An aspartate sits in a loop of this target, flanked by a histidine and a phenylalanine, so that a negative charge lies directly beside an aromatic ring. The target is a DUF6265 family protein from Flavihumibacter, and the site we study combines that loop with other loops and several strands.

The target sequence is: MKLYFFILVAFSLKQDTGPFEQLKQLEGCWQRIGTSVPEYEEWKIRDSFSMVGRMYKVNEGDTLVSEEILLIQNQQQVFYQAKTFNQPEQERVSFRLTGYQNGSYFFENPKHDFPRRIVYSFKGSDSLHAWIDAGDNNASTRVDFHFKRVK

The binder, a helical minibinder of 90 residues, starts as: MSRRERREKVFFELFKLFQEYERTRDPEVLERFAEVVEENFGLFEGSVDAEDFLEFLLKQLGFYIFPRAPDLIERYRALKEALRELRRRR

Predicted starting complex, target first:
Amino acid sequence: MKLYFFILVAFSLKQDTGPFEQLKQLEGCWQRIGTSVPEYEEWKIRDSFSMVGRMYKVNEGDTLVSEEILLIQNQQQVFYQAKTFNQPEQERVSFRLTGYQNGSYFFENPKHDFPRRIVYSFKGSDSLHAWIDAGDNNASTRVDFHFKRVK
Amino acid sequence: MSRRERREKVFFELFKLFQEYERTRDPEVLERFAEVVEENFGLFEGSVDAEDFLEFLLKQLGFYIFPRAPDLIERYRALKEALRELRRRR
Repeated sequence: MKLYFFILVAFSLKQDTGPFEQLKQLEGCWQRIGTSVPEYEEWKIRDSFSMVGRMYKVNEGDTLVSEEILLIQNQQQVFYQAKTFNQPEQERVSFRLTGYQNGSYFFENPKHDFPRRIVYSFKGSDSLHAWIDAGDNNASTRVDFHFKRVK
Repeated sequence: MSRRERREKVFFELFKLFQEYERTRDPEVLERFAEVVEENFGLFEGSVDAEDFLEFLLKQLGFYIFPRAPDLIERYRALKEALRELRRRR
């Protein structure tokens, strides 16, 4: 029974070729590599058209949630909407999915000063390479984040 | 180079320094970060995005429950106050 349910969920996610359904592979918890304190990006599916990510750090028992991300599908478009915690008047900054290929998903906002592009690139089921840049192909002007899945 | 492009270049440098500090906790990185902000402070004026991003980075650096360097504490307090004054004029 439990295996049958797991197989049904996995097949449903893999059989939906839409990019939002593919992005549900984010679900779970990812630990950032190379930080001096534990840092995580945790994703939960909220409903059929949305999921929520939270970026947080843990230092000596204290937790700082630094960002909340709403990933949504609206009218066949996918949006990555970020809000920085501890800035109560800040509106969410929205990035639209403009392309996806080879396990990489490209979110852009050309009106934003920095970043203008956010990329999530899955390297198998347990490794995630993310970066932010200016929407160009100049690797020297990007900032990289490397994660491994912990749940 | 446009003002937007100059801000972008500065923010790439600031974010890389921020990540280096997260990794190393090296106080020389904090000194360089402050220098870059101070040298380029006029570039942040007039951009809500730039001011918000700088405030975010300054708050994130404070989370490491720093300081073991009193001179850096005062320098960063001055940067935060300068940013608050800049935002009040908007």

Every structure and every effect on binding described here is predicted by computation, and none is measured. Each variant is built on the best design so far, called the reference, and compared with it. The first reference is the starting design, which has no reliably predicted position on the target.

We begin in the binder's first helix. Once F15I is introduced, the design becomes a weaker binder in the prediction. Isoleucine keeps the position hydrophobic, but replaces a flat ring with a smaller, branched side chain that is less at home in a helix. Neither version docks convincingly, so we cannot point to a lost contact. The reference keeps F15.

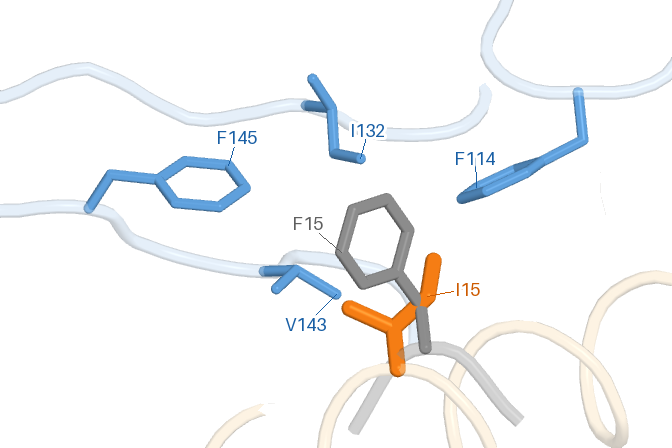
The F15I edit near target F114, I132, V143 and F145, with the old side chain in gray, the new one in orange and target residues in blue. In every panel, a dashed line is a polar contact in that particular model; a bond that most other predictions lack is treated as absent in the text.

Further along that helix, the E22N mutant looks like a step backward in predicted binding. Asparagine is shorter than glutamate, has no charge and is a poorer helix former. Any of these differences could matter, and with the placement uncertain before and after, we cannot choose among them. E22 stays.

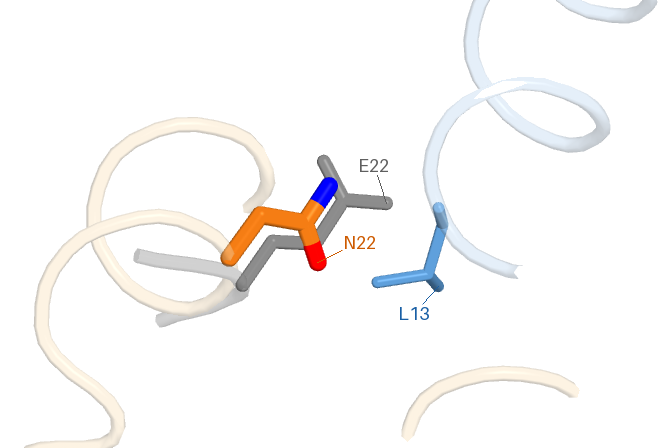
E22N with target L13, the old binder laid onto the new pose.

The computed binding call for E8K, also in the first helix, is a loss. This edit reverses a charge in a stretch of the binder already rich in arginine and lysine. Crowding like charges could strain the helix, although there is no dependable interface against which to check that idea. The edit is dropped.

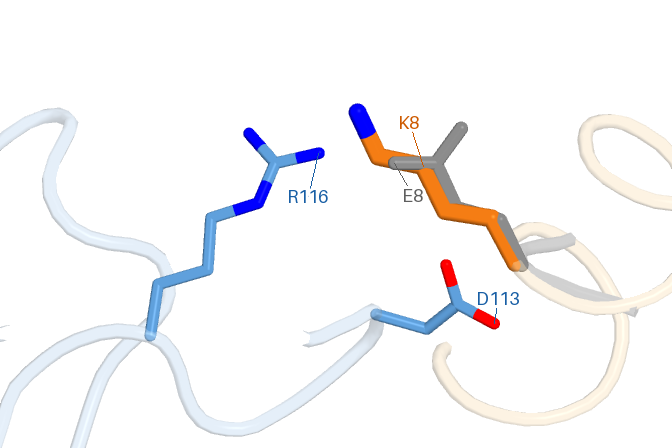
E8K with target D113 and R116, the old binder laid onto the new pose.

Now move to the third helix. With Q60K in place, the binder is predicted to be weaker. Glutamine's neutral amide can both donate and accept hydrogen bonds, whereas lysine is positive and only donates. The complex remains ill defined, so the cause is open, and Q60 is retained.

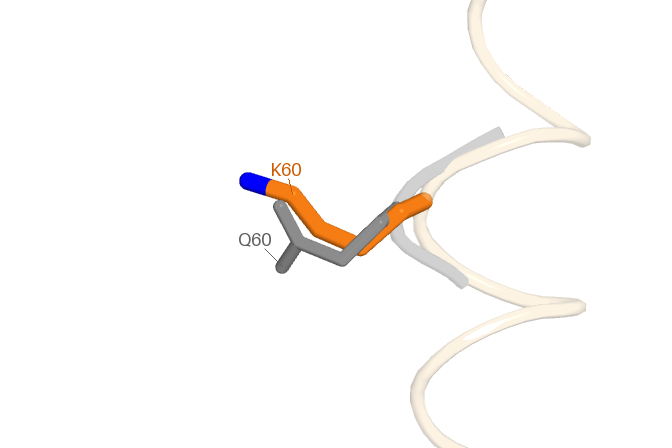
Q60K, the old binder laid onto the new pose, with no target residue near enough to draw.

The R25H mutant, altered in the loop after the first helix, also looks like a setback in the model. A long, flexible cation gives way to a compact ring that is mostly neutral at physiological pH. Neither residue has a partner we can trust, and the reference is unchanged.

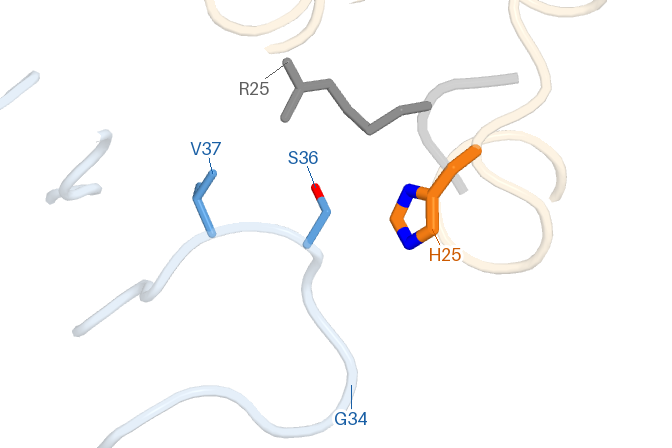
R25H beside target G34, S36 and V37.

For E8D and F12N together, both in the first helix, the predicted call is a loss. One edit shortens an acid, and the other turns a large hydrophobic ring into a small polar amide. No clear binding mode emerges, and both edits are discarded. Note that a result like this belongs to the pair: it does not tell us how either edit would fare alone.

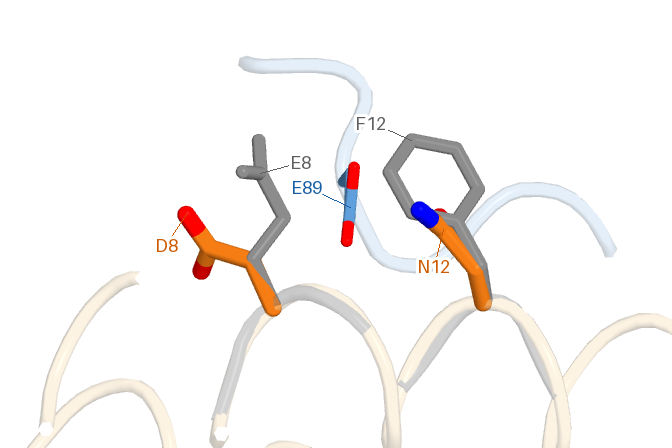
F12N and E8D with target E89, the old binder laid onto the new pose.

Returning to binder position 22, once E22H is introduced the design is again expected to bind more weakly. Histidine and asparagine differ in shape, but both give up glutamate's negative charge. We might infer that the acid is useful, though these uncertain poses cannot say what it would pair with. The glutamate remains.

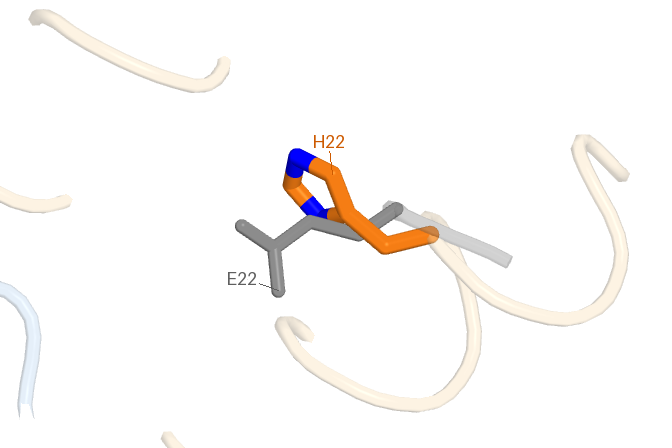
E22H, the old binder laid onto the new pose, with no target residue in drawing range.

In the third helix, the F63E mutant looks like a step backward for predicted affinity. A ring that is readily buried becomes a carboxylate that is costly to take out of water. That is a plausible general explanation, but no settled pose supports it here. We keep F63.

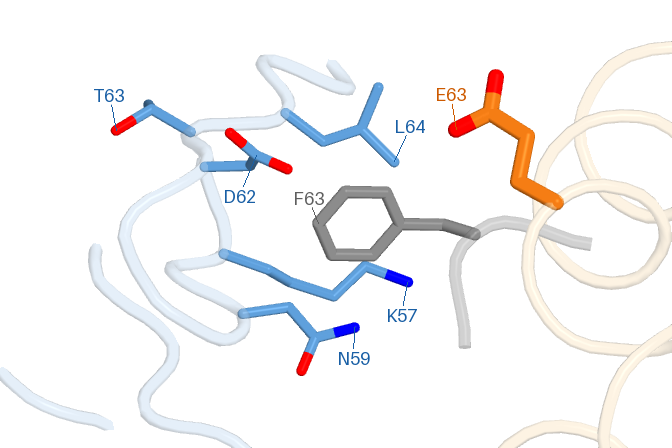
F63E among target K57, N59, D62, T63 and L64.

The modelled call for E8K combined with Q19G is a loss. The charge reversal, already unfavorable alone, is now joined by a glycine that removes a side chain and tends to loosen the first helix. The binder still has no definite placement, and we cannot separate out the glycine's share. Neither edit goes forward.

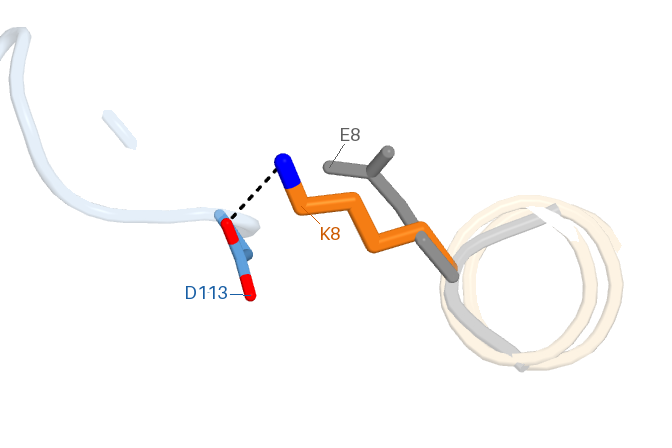
The E8K edit of this variant with target D113, the old binder laid onto the new pose.

When A50D enters the third helix, the predicted result is a weaker binder. Alanine is small and favors helices, while aspartate adds charge and generally favors them less. The effect could lie within the binder itself, since no reliable contacts account for it. A50 stays.

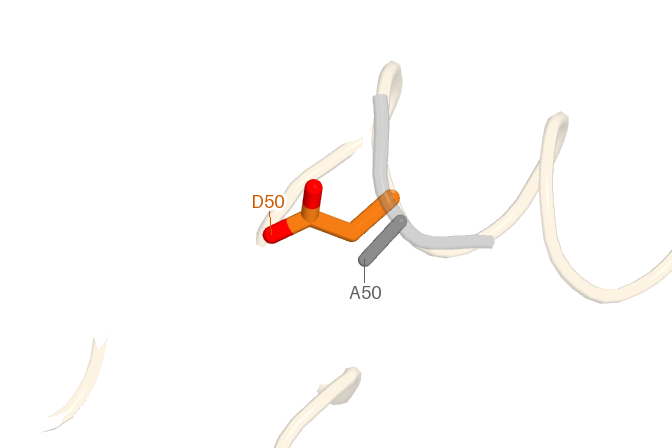
A50D, the old binder laid onto the new pose, with no target residue close enough to show.

Taken together, F15E in the first helix and A34R in the second look like a step down in computed binding. Each puts a charge where a nonpolar side chain stood. As with F15I, position 15 loses its ring, which hints that the ring matters, but the second edit and the unresolved docking keep this tentative. Both are set aside.

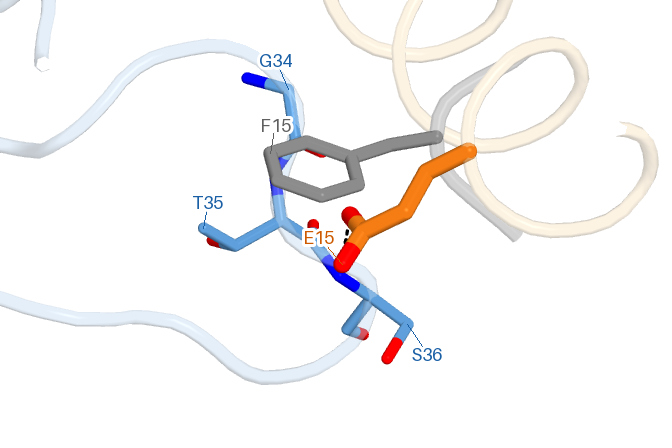
The F15E edit with target G34, T35 and S36, the old binder laid onto the new pose.

For Q19R alone, the predicted binding call is a loss. Arginine offers this first-helix position more reach and a positive charge, at the price of glutamine's hydrogen bond acceptor. Neither form yields a trustworthy complex to explain the difference, so the starting design is still the reference.

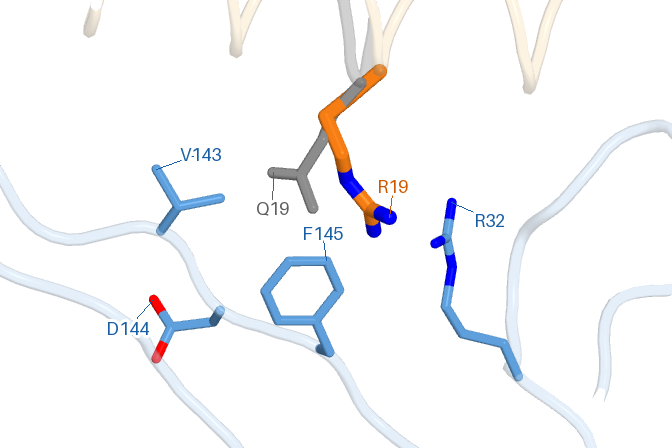
Q19R near target R32, V143, D144 and F145.

Once F11Y is introduced into the first helix, the design becomes a much tighter binder in the prediction. Where F11 had no assignable contacts, we now have a credible pose: binder Y11 hydrogen bonds to target D113 and rests against both D113 and F114. These are the aspartate and phenylalanine we began with.

Consider why tyrosine suits them. It keeps a ring to lay against a nonpolar surface and adds a hydroxyl that can donate to a carboxylate. Because a hydrogen bond is directional, it plausibly helps select one orientation of the binder. The edit is made alone, so it earns the credit, and this variant becomes the reference.

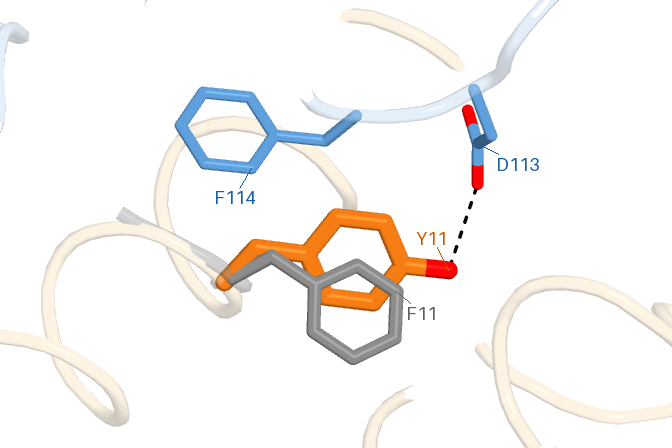
F11Y beside target D113 and F114.

Near the start of the same helix, the R4K mutant looks like a step backward in predicted binding. In the reference, binder R4 hydrogen bonds to the backbone of target P110 and H112 and lies against R116, despite their like charges. K4 keeps the bond to P110, exchanges H112 for the backbone of K111, and leans on D113. It stays close to the charge of R116 but no longer packs against that residue.

Further along the helix, binder Q19 loses its hydrogen bond to the backbone of target D144, and binder E22 loses its backbone-to-backbone bond with target S36. A reasonable inference is that arginine's broad, flat tip seats the helix in a way that lysine's amine does not. Preserving charge need not preserve geometry. The reference keeps R4.

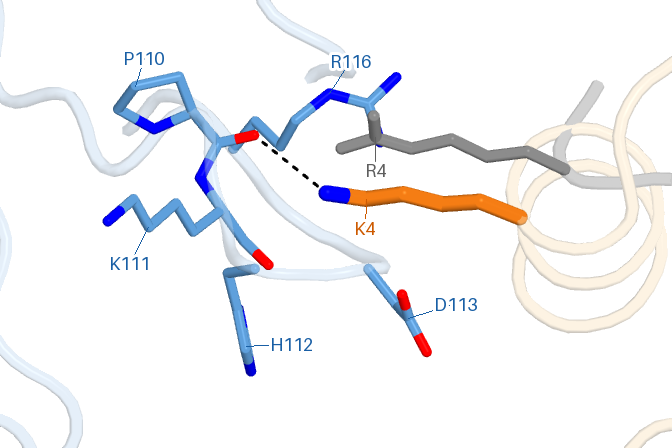
R4K with target P110, K111, H112, D113 and R116.

The computed binding call for F15Y together with R25E is a large gain. In the first helix, Y15 covers the same hydrophobic strand residues as F15 did, target I132, V143 and F145, with no new hydrogen bond evident. In the binder's loop, E25 keeps the hydrogen bond that R25 made to target S36 and now also packs against that serine. A serine hydroxyl can donate or accept, so it can accommodate either charge.

Other parts of the binder adjust too. Q60 settles against target S66, while R68 gains packing with target V37 and hydrogen bonds to N59 in place of its earlier bond to that residue's backbone. Binder D49 loses its bond to the backbone of target D113, and binder Y64 its bond to target K57. This mixed exchange does not fully explain so large an effect, and neither edit is tested alone. Both join the reference.

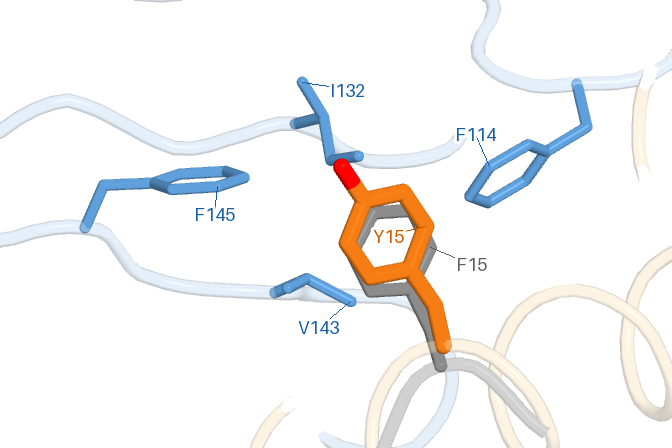
The F15Y edit with target F114, I132, V143 and F145.

With E8D and R23E introduced into the first helix, the design becomes a tighter binder in the model. Like E8 before it, D8 forms a salt bridge with target R116 and packs against A134. An acid facing arginine also offers a possible reason for the earlier setbacks with lysine here. Position 23 only grazes target G34 and S36, whichever charge it carries. Elsewhere, binder D49 regains its bond to the backbone of target D113, and binder R4 releases the backbone of target P110.

The edited residues keep their partners, so the source of the gain is unclear. E8D appeared earlier in an unfavorable pair with F12N, on a different reference, which reminds us to judge an edit in its context. This time both edits are kept.

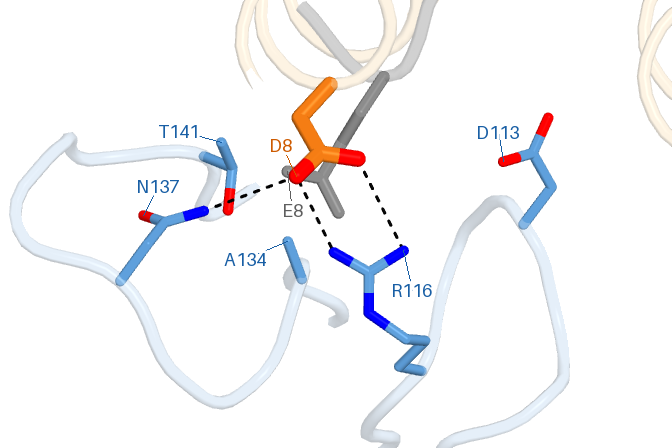
The E8D edit with target D113, R116, A134, N137 and T141.

That variant is the best overall. It carries E8D, F11Y, F15Y, R23E and R25E, is predicted to bind far better than the starting design, and has a confidently modelled interface.

Its sequence is: MSRRERRDKVYFELYKLFQEYEETEDPEVLERFAEVVEENFGLFEGSVDAEDFLEFLLKQLGFYIFPRAPDLIERYRALKEALRELRRRR

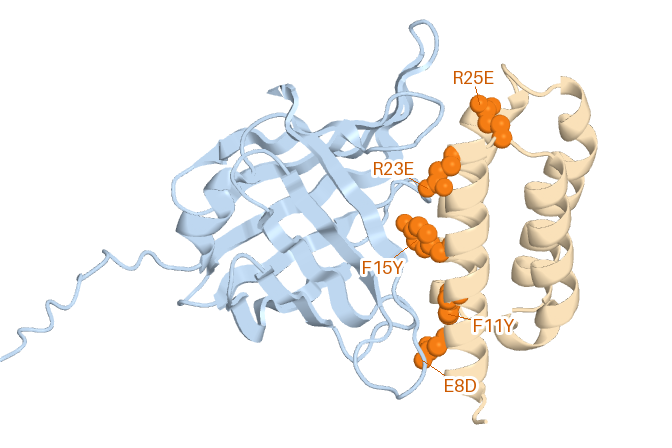
The whole final complex, with the target in pale blue, the binder in pale orange and side chains that differ from the start as orange spheres.

What, then, does this target want? The predictions most clearly favor tyrosine at binder position 11, offering a hydroxyl to target D113 and a ring to F114. In the final model, binder R4 and R7 also form salt bridges with D113, and an acid at position 8 pairs with target R116. The first helix continues with aromatic packing, F12 against target T141, R142 and V143, and Y15 against I132, V143 and F145. Binder Q19 hydrogen bonds to the backbone of target D144, E22 forms salt bridges with target R32 and K57, and E25 bonds to target S36.

The third helix supplies a further surface. Binder Q60 hydrogen bonds to target K57, and F63 lies across the target from K57 to N59 and from D62 to L64. Binder F56 against target S66 and T84, and Y64 against V37 and K57, extend the packing, although those positions are never varied.

The predictions argue against lysine at binder positions 4, 8 and 60, arginine at 19, histidine at 25, aspartate at 50, and giving up the acid at 22 or the rings at 15 and 63. Apart from R4K, those warnings come from variants without a reliable pose, so hold them loosely. What the models favor overall is aromatic side chains on the target's nonpolar patches, acids facing its R32, K57 and R116, and hydrogen bond donors gathered around D113.